The target is a bacterial WxcM-like domain-containing protein, possibly a single domain of it: MKPIPKHSDERGFLIEFLREDENILNFKGQVYASTISPGDIRGNHYHNEKTEIFCVLKGKLKVLIQNINSNKVDEFILDGNKEDLDRLLVPPKFAHTFTNIGNEEVILLAWGNKVHNHEDPDQYEFIIKKQ

The starting binder is a nanobody, numbered sequentially like the target: EVQLVESGGGLVQPGGSLRLSCAASGSTFNIIRTAWYRQAPGKGRELVAGIILGLDPNYADSVKGRFTISRDNAKNTLYLQMNSLRPEDTAVYYCAFGDLGIDPGSDMKYWGQGTLVTVSS

The site spans strands and loops of the target. Its nonpolar residues include Ile65, Phe76, Leu89, Pro91, Phe94 and Trp111, and its polar ones include Asn23, Asn67, Lys72, Asp74 and Asn113. All structures and binding outcomes here are computed rather than measured. Each design is built on and compared with the working design, the best so far.

## Design 1: D56N

In CDR2, Asp56 hydrogen-bonds to the target's Asn26. If D56N is made, the binder is predicted to bind worse, and no reliable pose emerges. Asparagine keeps the shape but drops the charge, so the carboxylate may matter.

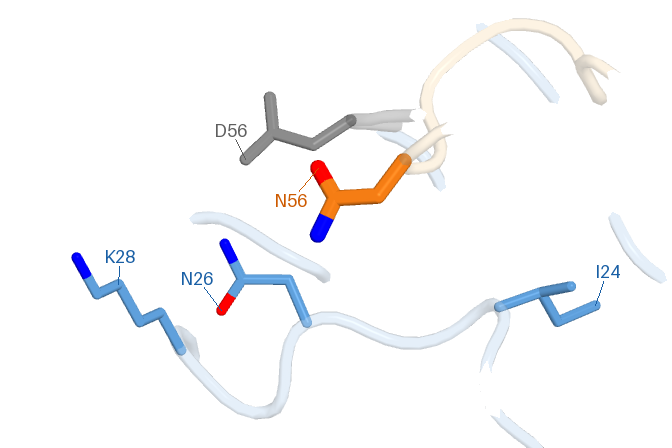
D56N near Ile24, Asn26 and Lys28, with the old side chain gray, the new one orange and target residues blue. Throughout, dashed lines are the polar contacts of just the one model drawn; the description keeps to bonds found in a majority of the models.

## Design 2: I32Y and L100Y

Ile32 in CDR1 rests on target Pro91 and Phe94, and Leu100 in CDR3 on Ile65, Phe76 and Phe94. In the double tyrosine variant, the predicted interaction is greatly weakened, with no dependable structure. Two hydroxyl-bearing rings may overcrowd this nonpolar patch.

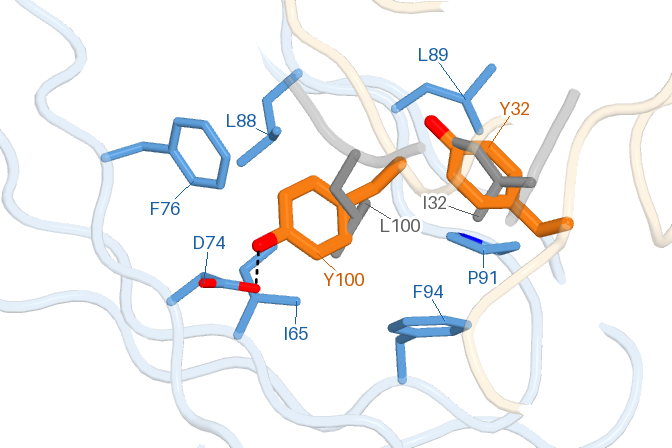
I32Y and L100Y with target Ile65, Phe76, Pro91 and Phe94.

## Design 3: N30M and N58T

Asn30 in CDR1 hydrogen-bonds to target Asp74, while Asn58 in CDR2 packs against target Asn23 and bonds to its backbone. What the pair produces is much weaker predicted binding and an uncertain pose. Methionine cannot donate the first bond, and threonine may be too short for the second.

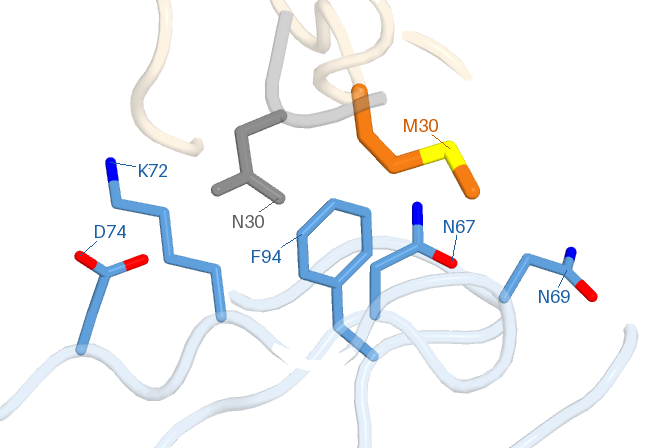
N30M, laid onto the earlier pose, near target Asn67, Lys72 and Asp74.

## Design 4: G54L and I102T

Gly54 in CDR2 makes a backbone hydrogen bond to target Asn113, and Ile102 in CDR3 lies against target Phe76 and Asp86. With both edits, the binder is expected to bind far less readily and cannot be placed with confidence. Leucine may crowd a spot that suits glycine, though its effect is not isolated.

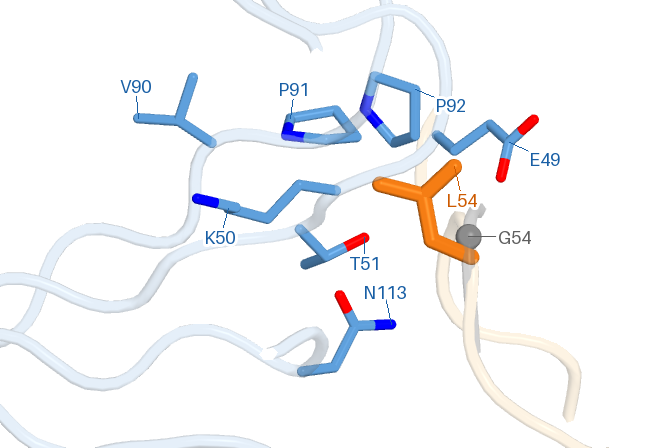
G54L, laid onto the earlier pose, near target Thr51, Pro92 and Asn113.

## Design 5: G54L, I102F and D103Y

G54L now accompanies aromatic replacements for Ile102, beside target Phe76, and Asp103, which grazes target Met1 and Lys2. If all three are made, predicted binding is far worse, without a trustworthy pose. G54L is a suspect shared with design 4, but the added CDR3 bulk could also interfere.

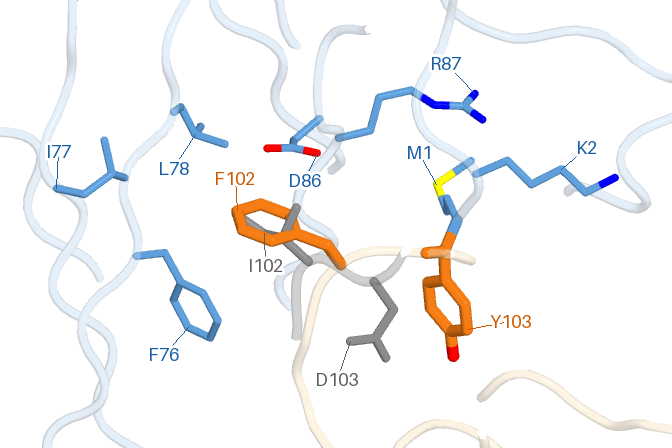
I102F and D103Y near target Met1, Lys2, Phe76 and Asp86.

## Design 6: N30R

This edit puts a long, positive side chain in place of Asn30, the partner of target Asp74. In the N30R variant, the modelled interaction is weakened. Arginine could pair with aspartate, but no reliable pose forms in this background, leaving the loss unexplained.

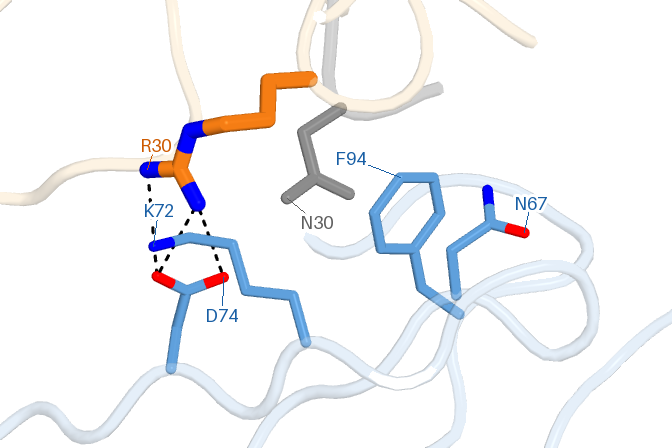
N30R with target Asn67, Lys72, Asp74 and Phe94.

## Design 7: I52F, G54L and L55Q

In CDR2, Ile52 touches target Ile24 and Leu89, Gly54 bonds to Asn113, and Leu55 sits against Thr51, Trp111 and Asn113. Together the edits produce much weaker predicted binding, with the placement unresolved. Extra bulk and a polar replacement for leucine may both spoil the loop's fit.

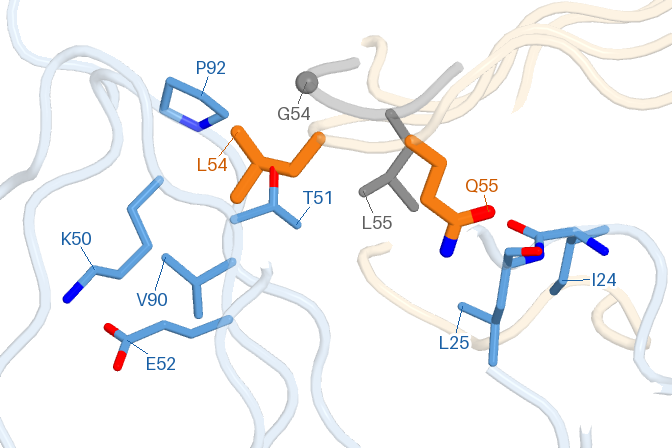
G54L and L55Q, laid onto the earlier pose, near target Ile24, Thr51 and Pro92.

## Design 8: L53M, G54S and L55M

Leu53 contacts target Pro91 and bonds through its backbone to Thr51, and its neighbors Gly54 and Leu55 meet target Asn113. With these edits, the binder is predicted to bind far less readily and has no convincing pose. Even mild substitutions are costly in combination, suggesting that CDR2 depends on a precise shape.

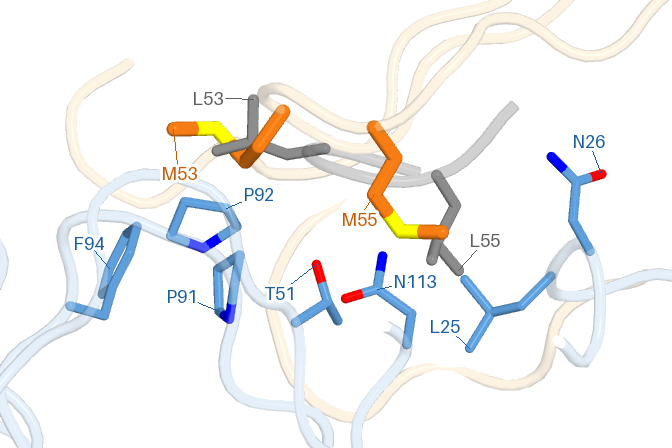
L53M and L55M near target Thr51, Pro91 and Asn113.

## Design 9: L100I

Leu100 sits against target Ile65, Phe76 and Phe94. If L100I is made, the binder is expected to bind better, and this becomes the working design.

Ile100 keeps the contacts with Ile65 and Phe94, while the binder's Leu53 and Asn58 lose their hydrogen bonds. The contacts do not explain the gain, although branching nearer the backbone might steady CDR3.

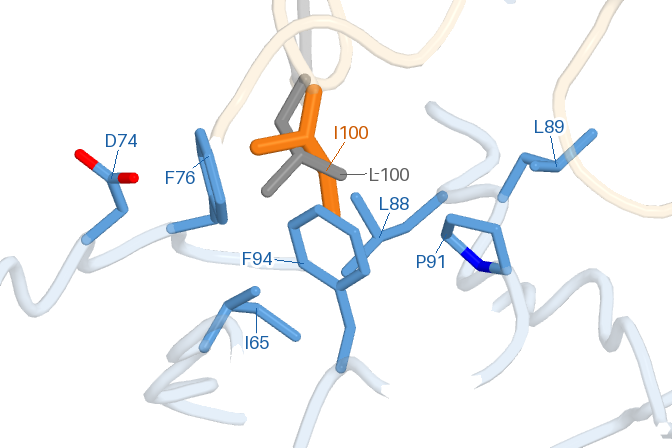
L100I among target Ile65, Phe76, Leu89 and Phe94.

## Design 10: G101Y

Gly101 in CDR3 lightly brushes target Met1, Phe76, Arg87 and Leu88. In the G101Y variant, the predicted interaction is greatly weakened and the pose is unreliable. There is probably no room for a ring, or the loop needs glycine's flexibility.

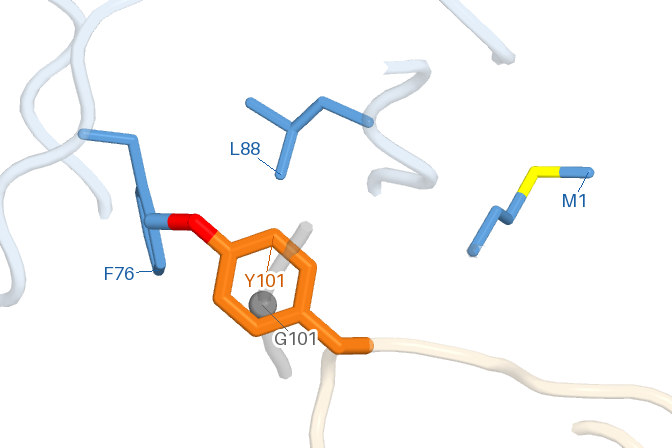
G101Y beside target Met1, Phe76 and Leu88.

## Design 11: F29D, R33S and G105L

Phe29 in CDR1 lies against target Asn67, Asn69 and Ser70, with a backbone bond to Asn67. Arg33 and Gly105 have no lasting target contact. The three edits produce tighter predicted binding, and all enter the working design.

Asp29 keeps the backbone bond, Ser33 stays clear of the target, and Leu105 grazes target Ile24. The binder's Asn58 regains its bond to Asn23 and touches Ile24, and Ile100 reaches Phe76. Aspartate may suit these polar surroundings better than phenylalanine, but no edit can be credited individually.

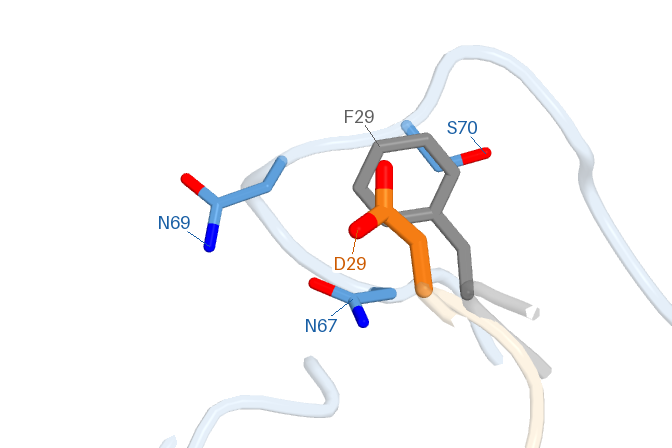
F29D with target Asn67, Asn69 and Ser70.

## Design 12: L53K and I100R

Leu53 rests on target Pro91, and Ile100 now on Ile65, Asp74 and Phe76. Carrying both positive charges, the binder is predicted to bind less readily.

Lys53 still meets Pro91, but Arg100 only skims Phe76, and the binder's Asn58 loses its hold on Asn23. New hydrogen bonds elsewhere apparently fail to make up for this and the lost nonpolar packing.

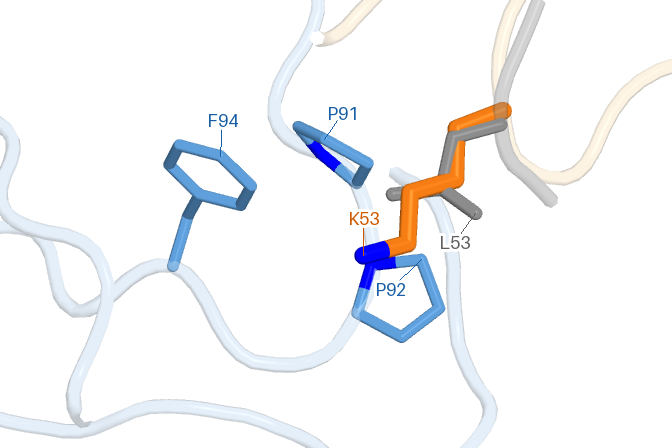
L53K beside target Pro91, Pro92 and Phe94.

## Design 13: I52R

Ile52 packs against target Leu89. If I52R is made, predicted binding is worse. Arg52 still reaches Leu89 and Ile102 gains target Leu78, but Asn58 loses target Ile24. The likely cost is an unpaired charge beside nonpolar residues.

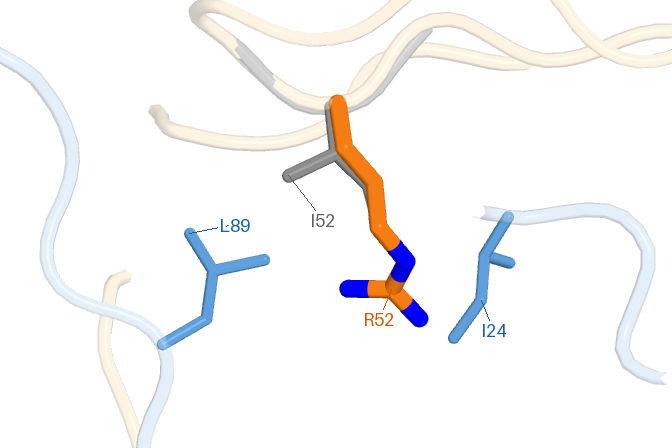
I52R with target Ile24 and Leu89.

## Design 14: N30Y

By now Asn30 only brushes target Asn67, Ser70, Lys72 and Phe94. In the N30Y variant, the predicted interaction is roughly preserved, and the working design stays unchanged. Tyr30 lies against Lys72, so there seems to be room for a ring but little benefit.

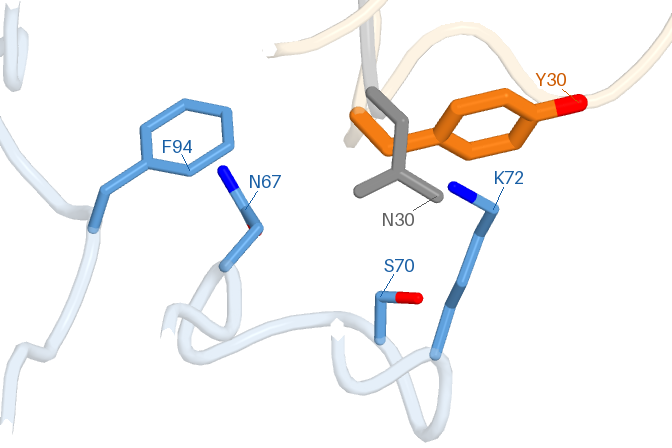
N30Y near target Asn67, Ser70, Lys72 and Phe94.

## Design 15: N30R and I102G

Asn30 has only glancing contacts, while Ile102 packs against target Phe76, Asp86 and Leu88 and bonds backbone to backbone with Met1. The pair produces much tighter predicted binding and joins the working design.

Arg30 forms a salt bridge with target Asp74 and lies along Lys72 despite their like charges. Gly102 gives up the packing but keeps the Met1 bond, and Gly101 adds another. Asp29 gains a bond to target Ser70, while Asp103 loses one to Met1. The salt bridge and a more flexible CDR3 may both help. Since N30R alone lowered predicted binding in design 6, any benefit seems to depend on the other edits.

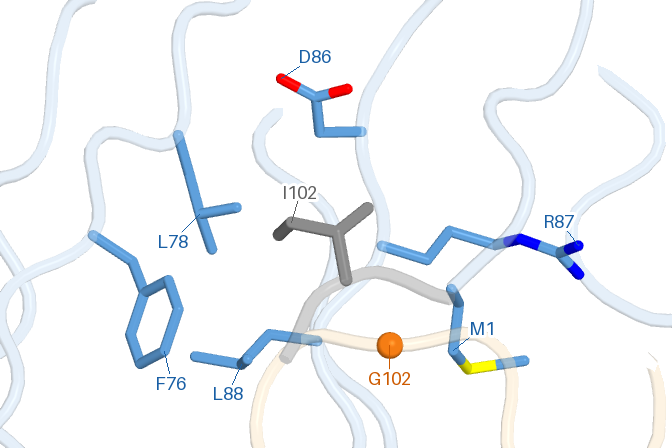
I102G near target Met1, Phe76, Asp86 and Leu88.

## Design 16: G54R and L55W

Gly54 still bonds to target Asn113, and Leu55 rests on Thr51, Trp111 and Asn113. With both enlarged, the binder is expected to bind far less readily, and no credible pose remains. Crowding is plausible. Every design that replaces Gly54 fares much worse, though each carries other edits too.

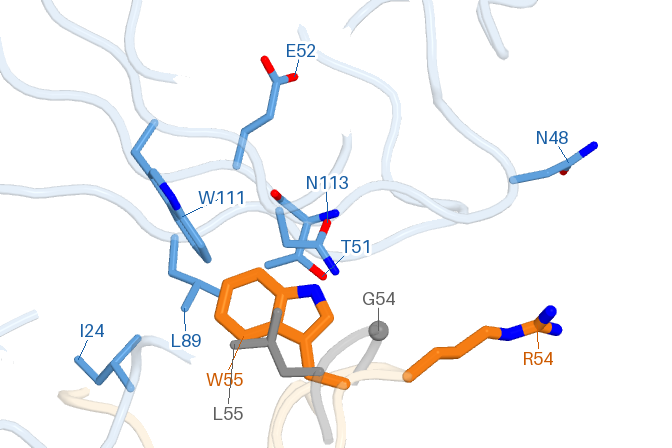
G54R and L55W, laid onto the earlier pose, near target Thr51, Trp111 and Asn113.

## Design 17: D29S and R30N

Asp29 bonds to target Asn67 and Ser70, and Arg30 pairs with target Asp74. If both edits are made, predicted binding is far worse.

Ser29 keeps both bonds, but Asn30 offers Asp74 only a hydrogen bond, and Gly101 loses its link to target Met1. This supports a role for the salt bridge in this background, although D29S may share the cost.

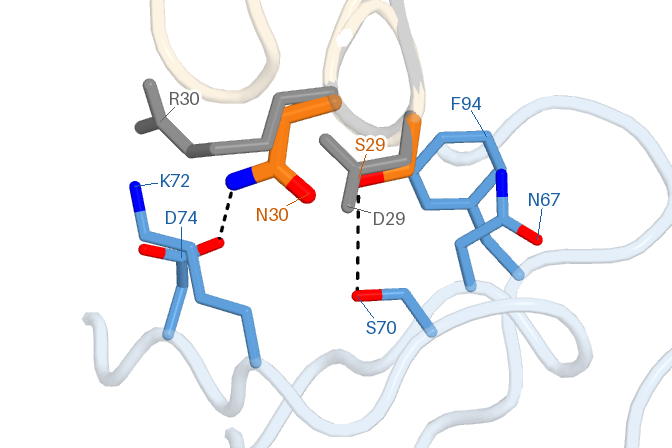
D29S and R30N with target Asn67, Ser70, Lys72 and Asp74.

## What the target wants

The best overall is design 15, which carries F29D, N30R, R33S, L100I, I102G and G105L. It has a confidently modelled interface and is predicted to bind far better than the starting nanobody: EVQLVESGGGLVQPGGSLRLSCAASGSTDRIISTAWYRQAPGKGRELVAGIILGLDPNYADSVKGRFTISRDNAKNTLYLQMNSLRPEDTAVYYCAFGDIGGDPLSDMKYWGQGTLVTVSS

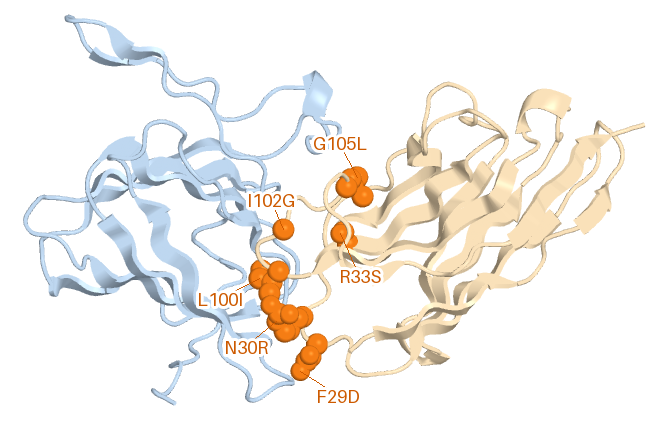
The final complex, with the target pale blue, the binder pale orange and side chains that differ from the start as orange spheres.

The predictions favor aliphatic side chains on the target's nonpolar surface: Ile32 against Pro91 and Phe94, Ile52 against Ile24 and Leu89, and Ile100 against Ile65, Phe76 and Phe94. In CDR2, they favor keeping Leu53, Gly54 and Leu55 against target Pro91, Asn113 and Trp111, with Asn58 bonding to Asn23. Asp56 is also worth keeping, although it shows no contact in the final model.

At the polar edge, the favored pair is Asp29, bonding to target Asn67 and Ser70, and Arg30, bridging to Asp74. Arginine is favored only alongside the other retained edits. Glycines at 101 and 102 bond through their backbones to target Met1, and Asp103 meets Lys2.

The predictions discourage a ring at 101 and arginine at 52. With less certainty, because these edits come in combinations, they also argue against tyrosines at 32 and 100, positive charges at 53 and 100, and any side chain at 54.